# Side-chain swaps in a nanobody against an Actinomycetota AAA domain-containing protein

A methionine in a surface loop, with a phenylalanine and a proline following it, is the most distinctive residue of this site on an AAA domain-containing protein from Actinomycetota. The binder is a nanobody (VHH), altered in steps that each start from the best design so far, called the current lead. Every structure, and the direction of every change in binding, comes from computation and has not been checked by experiment.

Target sequence: MSASETTVLAISLQKGGVGKTTTAINLGAALAELGFRTLIIDLDPQGNASSGLGVRPPEDAPTIADVLRREETLDSIIEPTAEKNLFVAPAPTGQMLAEVEAQLVAEMFPQPRLKDAIDACRDDWDYVLLDCPPTLGRLTVNAFMAADAILAPVQCQYFALEGLRDLSDVVKQVRSALNPNLEIAHYLLTMSEGSKKLSSEVEAELRSAYGDKVFRSSIPYNVKLAEAPSMERSVLKHASTSKGAKAYRDVAKELSHGRTPKAR

Starting nanobody: QVQLQESGGGLVQAGGSLRLSCAASGSTSKLNAMGWYRQAPGKQRELVAAILLDFLITYANSVKGRFTISRDNAANTVYLQMNSLKPEDTAVYYCNVERFLPGFRTDSYWGQGTQVTVSS

Co-folded model of the target and the binder:
């Protein structure tokens, strides 16, 4: 087994983004449990990845907003979580990410702010997971400019494939103009109810269209996944034997197959 | 090597509408961003609206809900539909088009400007 380079994954879904932040937290925790040094970058104005792991910076502490304004380095804002190998670059409280979005709007040409910040400390990490905003705006473009690949959580429901088409169109544009290596490399079925006919039909359709890019494991509906953020921990710590915990561990093993953590 | 032809400005009463057009010609492949800036007397030029990458549309807060930007890729033309015009919208409006280059660089092209005057 050889050491691998850092992998930067944007976790993104357009419309009805149930499962995006849950996947960032729990896939991140599962990778960390496997020994990979894992950073979650919280780019969502709601800050749910940060608070869901118990990271609440003081009002005057620097956050990802200051990094995007090029006023702080990424390394200077990273906080440990209670879970070994799992770290967070926290979102600010209040309206600060909305203010950053407004500042980025003033730029005709999107600057690679997040990419530059990650590149300055890239070698410190095995995985960097970008918990993208729910909209396809300037913050999301910045994340896609920085990412090696996109992981798309896909809820098993009738409109799921329509939302993926929209995401795919945006990804093609970003690849063509800003990040030539970007693709949707991973599809993760979430909220799977395997015995329901509609869920099975959506799953079969996705696997037919995207083949090996669809994770073999899917994330079942599991109440423990919904409970874990209020306990400020991943489902792996909150309910280690639950179906949700097992599913994210299986996804992490599939994602990291053939890789070993970097030497420390 | 990109020429921009602006049209559609003029004098209009408050509450009225105008539609600006900007047609690009010459070496027009891969024009990744098209938009409009404006400059009022004594003020700095400001971005009004832009389309990036055929999907990312932005507006200045002062024009949201009143102005609509669109483009026709076959014609290499960007439009600005300006409704519910106010005297504060009086400015010279400039078309700007950018081609994105490797290394996060751009070629940037500007129109000569078209005057929009909104009377009270």
């Amino acid at each position: 087994m050889s050491a691998s380079e850092t992998t930067v994954l944007a976790i993104s879904l357009q419309k009805g983004g149930v499962g995006k932040t849950t996947t960032a937290i729990n896939l991140g925790a599962a990778l960390a449990e496997l020994g990979f040094r894992t950073l979650i970058i919280d780019l969502d104005p709601q800050g749910n990845a940060s608070s869901g792991l118990g990271v609440r910076p003081p009002e005057d502490a620097p956050t990802i907003a200051d990094v995007l304004r090029r006023e702080e380095t990424l390394d200077s804002i990273i906080e440990p979580t209670a879970e070994k190998n799992l770290f967070v670059a926290p979102a600010p409280t209040g309206q600060m990410l909305a203010e950053v979005e407004a500042q980025l709007v003033a730029e005709m040409f999107p600057q690679p702010r997040l990419k530059d910040a990650i590149d300055a400390c890239r070698d410190d990490w095995d995985y960097v997971l970008l918990d993208c905003p729910p909209t396809l705006g300037r913050l999301t473009v910045n994340a896609f400019m920085a990412a090696d690949a996109i992981l798309a959580p896909v809820q098993c429901q009738y409109f799921a494939l329509e939302g993926l088409r929209d995401l795919s169109d945006v990804v093609k544009q970003v690849r063509s103009a800003l990040n030539p290596n970007l693709e949707i490399a991973h599809y993760l079925l979430t909220m799977s109810e395997g015995s329901k006919k509609l869920s099975s039909e959506v799953e079969a359709e996705l696997r037919s269209a995207y083949g090996d890019k669809v994770f073999r494991s899917s994330i079942p509906y599991n109440v423990k996944l919904a409970e874990a953020p209020s306990m400020e921990r991943s489902v792996l710590k909150h309910a280690s034997t639950s179906k949700g915990a097992k599913a994210y561990r299986d996804v992490a093993k599939e994602l990291s197959h053939g890789r070993t953590p970097k030497a420390r | 090597q990109v020429q921009l032809q602006e049209s559609g400005g003029g004098l209009v009463q408050a509450g009225g509408s105008l539609r600006l057009s900007c047609a690009a010609s010459g070496s027009t492949s891969k024009l990744n961003a098209m938009g409009w800036y404006r400059q009022a007397p004594g003020k700095q030029r400001e971005l009004v609206a832009a389309i990036l990458l055929d999907f990312l549309i932005t507006y200045a807060n002062s024009v949201k809900g009143r102005f609509t930007i669109s483009r026709d890729n076959a014609a290499n033309t960007v439009y600005l539909q300006m409704n519910s015009l106010k005297p504060e919208d009086t400015a010279v409006y400039y078309c700007n088009v950018e081609r994105f280059l490797p290394g996060f660089r751009t070629d940037s092209y500007w129109g000569q400007g078209t005057q929009v005057t909104v009377s009270s």

Residues are numbered sequentially along each chain, with no antibody numbering scheme. In the starting model, target Met108 is surrounded by nanobody Ala33, Tyr37, Ala50, Leu52, Asn96 and Glu98. From the third complementarity-determining region (CDR3), Phe100, Phe104 and Thr106 meet target Phe109. CDR2 extends to the target's helices around Arg138 and from Val170 to Leu178.

## 1. Position 100 in CDR3

The swap p.Phe100Leu has a negative predicted effect. Phe100 lies against target Phe109, Pro110 and Leu178, bridging the loop and a helix. Leucine keeps Phe109 and picks up Ala177 but loses the other two. Contacts also shift elsewhere, with nanobody Leu52 moving from target Met108 to Phe109 and nanobody Phe104 parting from Phe109. Although hydrophobic, leucine probably fills this space less well than a broad ring. The starting design remains the current lead.

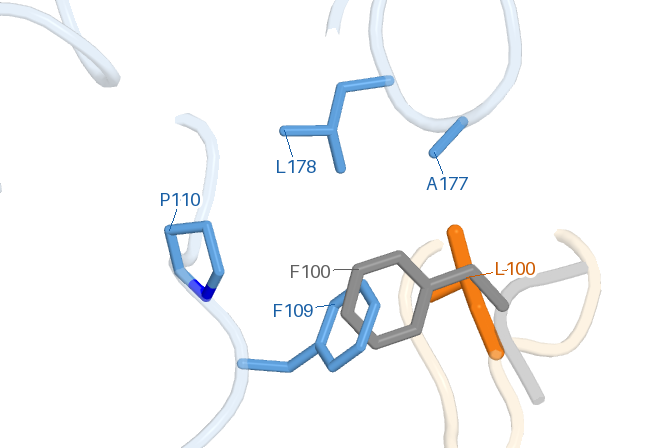
The p.Phe100Leu swap, with the old side chain in gray, the new one in orange, and target Phe109, Pro110, Ala177 and Leu178 in blue. In every panel, a dashed line is a polar contact in that particular model; the text counts only contacts that most of the models share.

## 2. Position 53 in CDR2

With p.Leu53Pro, predicted affinity falls sharply. Leu53 rests on target Val174 and Leu178, a hydrophobic face of a helix. The variant cannot be placed reliably, so its contacts are unknown. Proline has a shorter reach, lacks the backbone NH and restricts the chain, so it may both remove packing and distort CDR2. Leu53 stays.

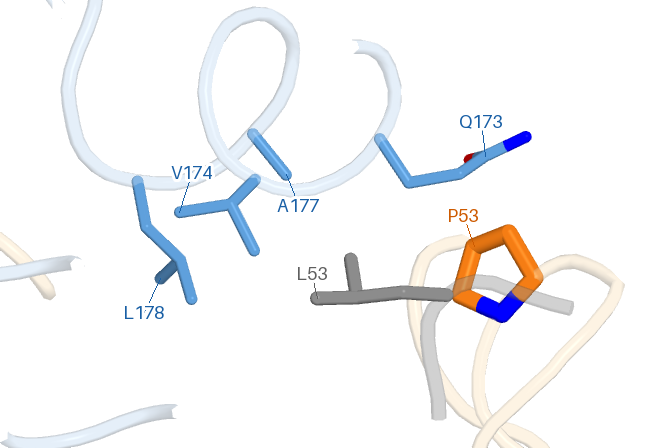
The p.Leu53Pro variant laid onto the earlier design's pose, beside target Gln173, Val174, Ala177 and Leu178.

## 3. Position 104 in CDR3

After p.Phe104Tyr, the modelled interaction is about as strong as before. Phe104 touches target Phe109, Pro112, Lys115 and Met145, and tyrosine retains all but Lys115. The ring common to both probably does the useful work, while the added hydroxyl finds no hydrogen-bond partner on the target. The swap is not carried forward.

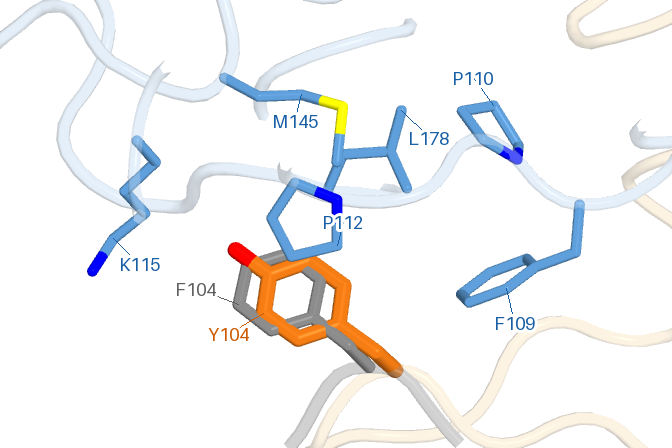
The p.Phe104Tyr swap among target Phe109, Pro110, Pro112, Lys115, Met145 and Leu178.

## 4. Position 105 in CDR3

The p.Arg105Met variant is superior by the score. Arginine and methionine both only graze target Phe109, so the contacts do not explain the gain. Removing a charge beside a hydrophobic patch may help, but that is conjecture. This variant becomes the current lead.

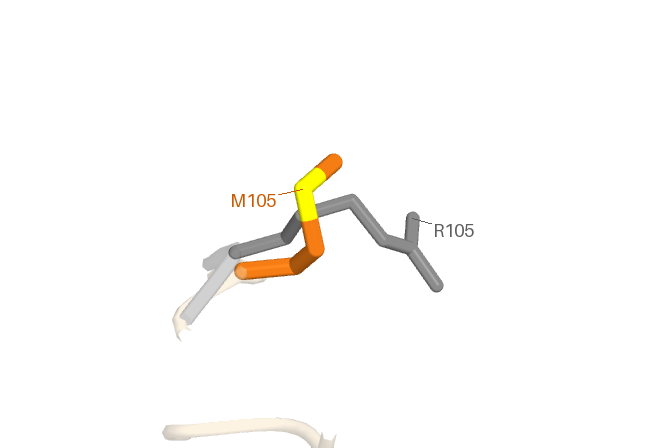
The p.Arg105Met swap, with no target residue near enough to be drawn.

## 5. Position 52 in CDR2

The swap p.Leu52Phe makes the nanobody far less likely to bind, by the model. In the current lead, Leu52 fits between target Met108, Pro110 and Arg138. No dependable bound arrangement emerges for the variant. A plausible reading is that a rigid, larger ring crowds this central spot. The current lead keeps its leucine.

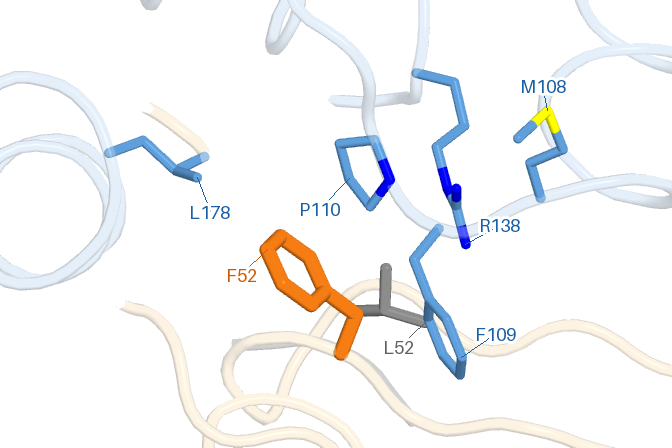
The p.Leu52Phe swap near target Met108, Phe109, Pro110, Arg138 and Leu178.

## 6. Position 100 in CDR3

For p.Phe100Val, the predicted effect is strongly negative. Of the ring's target partners, Phe109, Pro110 and Leu178, valine reaches only Phe109. Nanobody Phe104 trades target Phe109 for Leu178, and nanobody Leu52 leaves target Met108 and Arg138 while gaining Phe109. Together with step 1, this suggests that the shorter the side chain, the less well it spans the gap from loop to helix. Phe100 is retained.

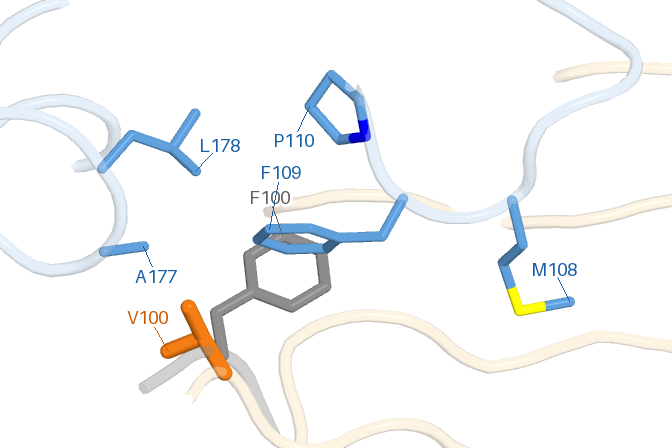
The p.Phe100Val swap with target Met108, Phe109, Pro110, Ala177 and Leu178.

## 7. Position 106 in CDR3

With p.Thr106Tyr, predicted affinity rises greatly. Both side chains lean on target Phe109, but tyrosine offers a wide aromatic surface, which probably suits that ring better than small, polar threonine does. The nanobody framework also engages target Met108 more closely: Tyr37 gains a hydrogen bond to its backbone, and Leu47 now touches it. How much these indirect changes contribute is unclear. Tyr106 joins Met105 in the current lead.

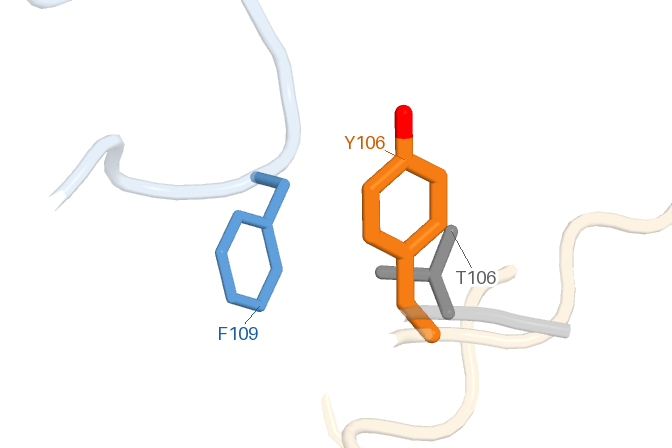
The p.Thr106Tyr swap next to target Phe109.

## 8. Positions 58 in CDR2 and 98 in CDR3

This step combines p.Thr58Asn and p.Glu98Gln, and the modelled interaction gets stronger. Thr58 sits against target Val105 and Arg138. Asparagine keeps Val105 and forms a hydrogen bond with Arg138, a natural donor for an amide oxygen, while nanobody Leu52 loses touch with that arginine.

Gln98 contacts target Met108 just as Glu98 does, but a neutral amide may be easier to bury beside methionine than a carboxylate. Neither swap is tested alone, so the credit cannot be divided. Both pass into the current lead.

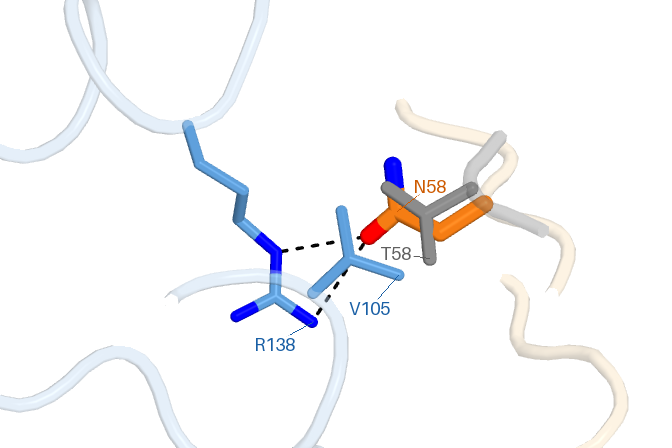
The p.Thr58Asn swap with target Val105 and Arg138.

## 9. Position 56 in CDR2

The p.Leu56Trp variant is inferior by the score. In the current lead, Leu56 touches only target Gly137. Tryptophan adds target Leu136, Val141, Val170 and Val174, along with a hydrogen bond to the Leu136 backbone, and nanobody Leu53 gains a backbone hydrogen bond to target Gln173.

However, nanobody Tyr37 loses its packing against target Met108, and nanobody Phe55 comes away from target Leu136. The bulky indole may win its local contacts at the expense of the fit elsewhere, so a larger footprint need not mean a better design. Leu56 is kept.

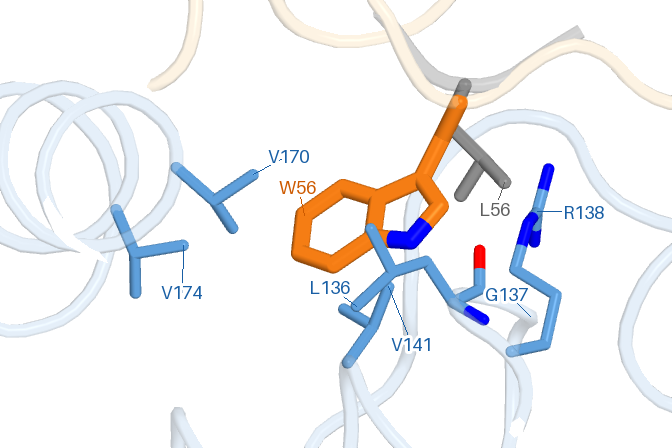
The p.Leu56Trp swap among target Leu136, Gly137, Arg138, Val141, Val170 and Val174.

## 10. Position 35 in CDR1

After p.Gly35Phe, the modelled interaction gets much weaker. Gly35 hardly reaches target Met108, whereas phenylalanine presses directly on it. Nanobody Ala33 and Tyr37 then lose their contacts with Met108, including the backbone hydrogen bond. Having no side chain, glycine seems to leave room for the methionine, and the ring would take that room away. The swap is dropped.

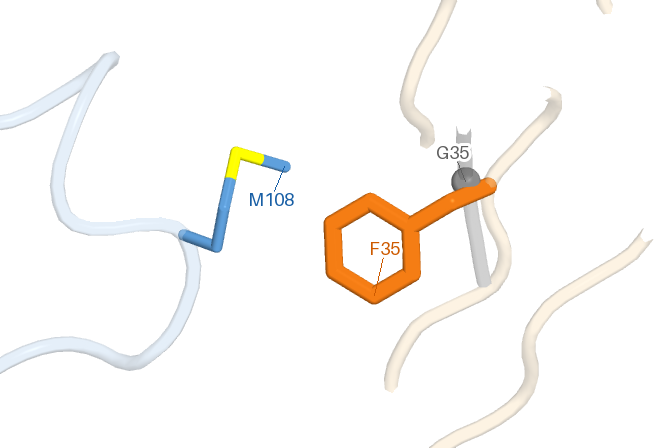
The p.Gly35Phe swap beside target Met108.

## 11. Position 52 in CDR2

The swap p.Leu52Phe is now made on a design carrying Asn58, Gln98 and Tyr106, and predicted affinity falls steeply. Leu52 lies on target Met108 and Pro110. Phenylalanine keeps Pro110 but exchanges Met108 for Phe109 and Leu178. Nanobody Leu53 and Asp54 gain contacts with target Gln173, while in the framework Tyr37 loses its hydrogen bond and Leu47 leaves target Ala106. The ring appears to shift the nanobody's seating on the methionine loop, consistent with the crowding proposed in step 5. The current lead stands.

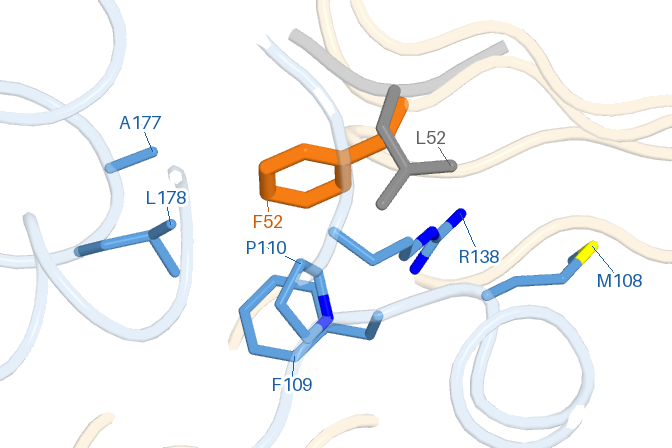
The p.Leu52Phe swap with target Met108, Phe109, Pro110, Arg138, Ala177 and Leu178.

## 12. Position 52 in CDR2

For p.Leu52Val, the predicted effect is roughly neutral. Valine gives up target Pro110 but stays on Met108. Nanobody Phe55 and Leu56 gain target Val141, and the Leu53 backbone bonds to target Gln173, which may offset losses that include the Tyr37 hydrogen bond. A smaller aliphatic side chain thus seems acceptable here, and that bond does not appear indispensable. The current lead continues with Leu52.

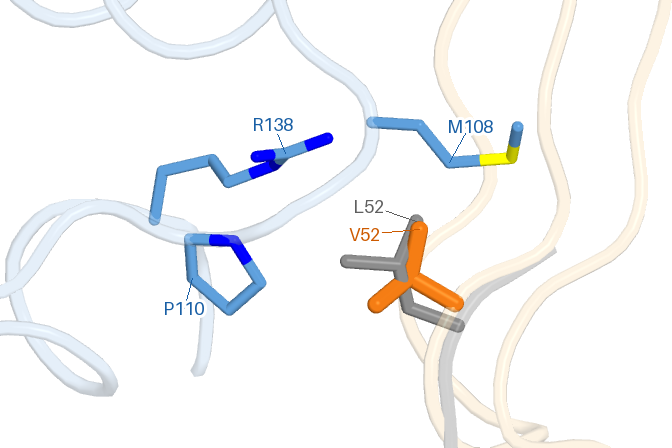
The p.Leu52Val swap near target Met108, Pro110 and Arg138.

## 13. Position 52 in CDR2

With p.Leu52Thr, the design is much less likely to bind, by the model. Leucine contacts target Met108 and Pro110, but the variant's placement is too uncertain for comparison. Threonine resembles the tolerated valine in shape, with a hydroxyl replacing a methyl group. Polarity in a hydrophobic spot is therefore a likelier cause than size. The swap is not adopted.

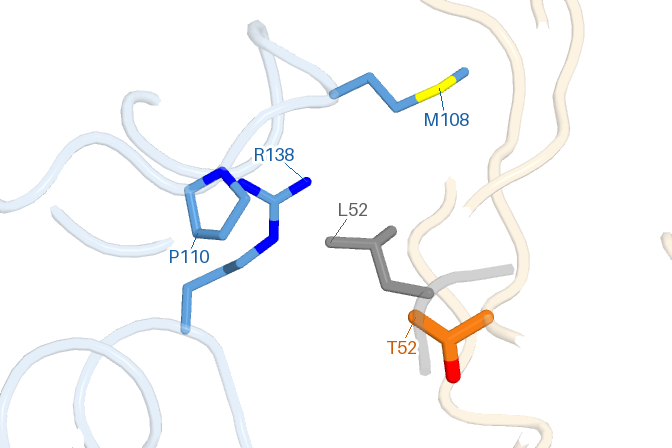
The p.Leu52Thr variant superimposed on the earlier design's pose, with target Met108, Pro110 and Arg138.

## 14. Positions 54 in CDR2 and 104 in CDR3

Together, p.Asp54Ala and p.Phe104Asp give a variant that is far inferior by the score. Asp54 only brushes target Gln173, whereas Phe104 covers target Phe109, Pro112, Lys115 and Met145. The variant yields no trustworthy complex. Putting a short, charged group on this largely nonpolar patch is the more likely cause, even with a lysine nearby, but the two swaps are not separated and Asp54 could help shape CDR2. Neither is kept.

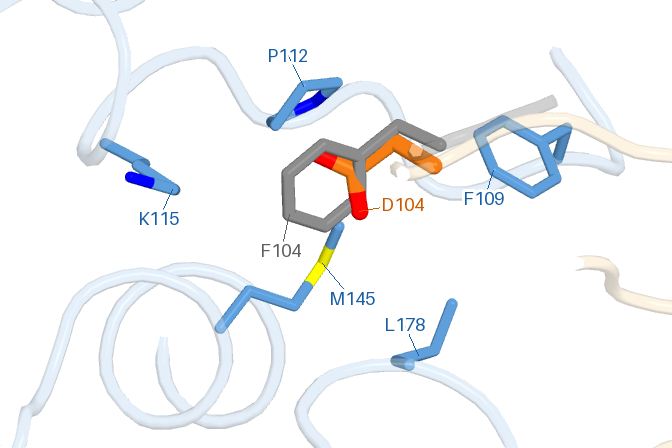
The p.Phe104Asp swap, with the variant laid onto the earlier design's pose, among target Phe109, Pro112, Lys115, Met145 and Leu178.

## The final design

The best design overall comes from step 8 and carries p.Thr58Asn, p.Glu98Gln, p.Arg105Met and p.Thr106Tyr. It is far superior to the starting nanobody by the score, and its interface is predicted with confidence.

Final nanobody: QVQLQESGGGLVQAGGSLRLSCAASGSTSKLNAMGWYRQAPGKQRELVAAILLDFLINYANSVKGRFTISRDNAANTVYLQMNSLKPEDTAVYYCNVQRFLPGFMYDSYWGQGTQVTVSS

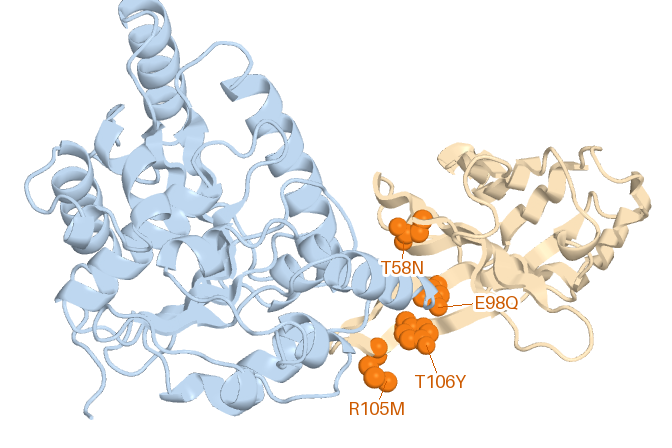
The whole final complex, with the target in pale blue, the nanobody in pale orange and the side chains that differ from the start as orange spheres.

## What this target wants from a binder

The predictions favor a roomy, uncharged pocket for target Met108, lined by nanobody Ala33, Tyr37, Leu47, Ala50, Leu52, Asn96 and Gln98, with Gly35 leaving space. Position 52 does best with a moderately sized aliphatic residue, either leucine or valine.

Around target Phe109, they favor aromatic side chains in CDR3: phenylalanine at 100 to reach target Pro110 and Leu178, phenylalanine or tyrosine at 104, and tyrosine at 106. Methionine is preferred to arginine at nanobody position 105. Asn58 supplies a polar partner for target Arg138, although its predicted benefit is seen only together with Gln98.

The predictions disfavor large rings at nanobody positions 35, 52 and 56, even where these add contacts. They also count against threonine at 52, proline at 53, smaller aliphatic residues at 100, and the pairing of Ala54 with Asp104.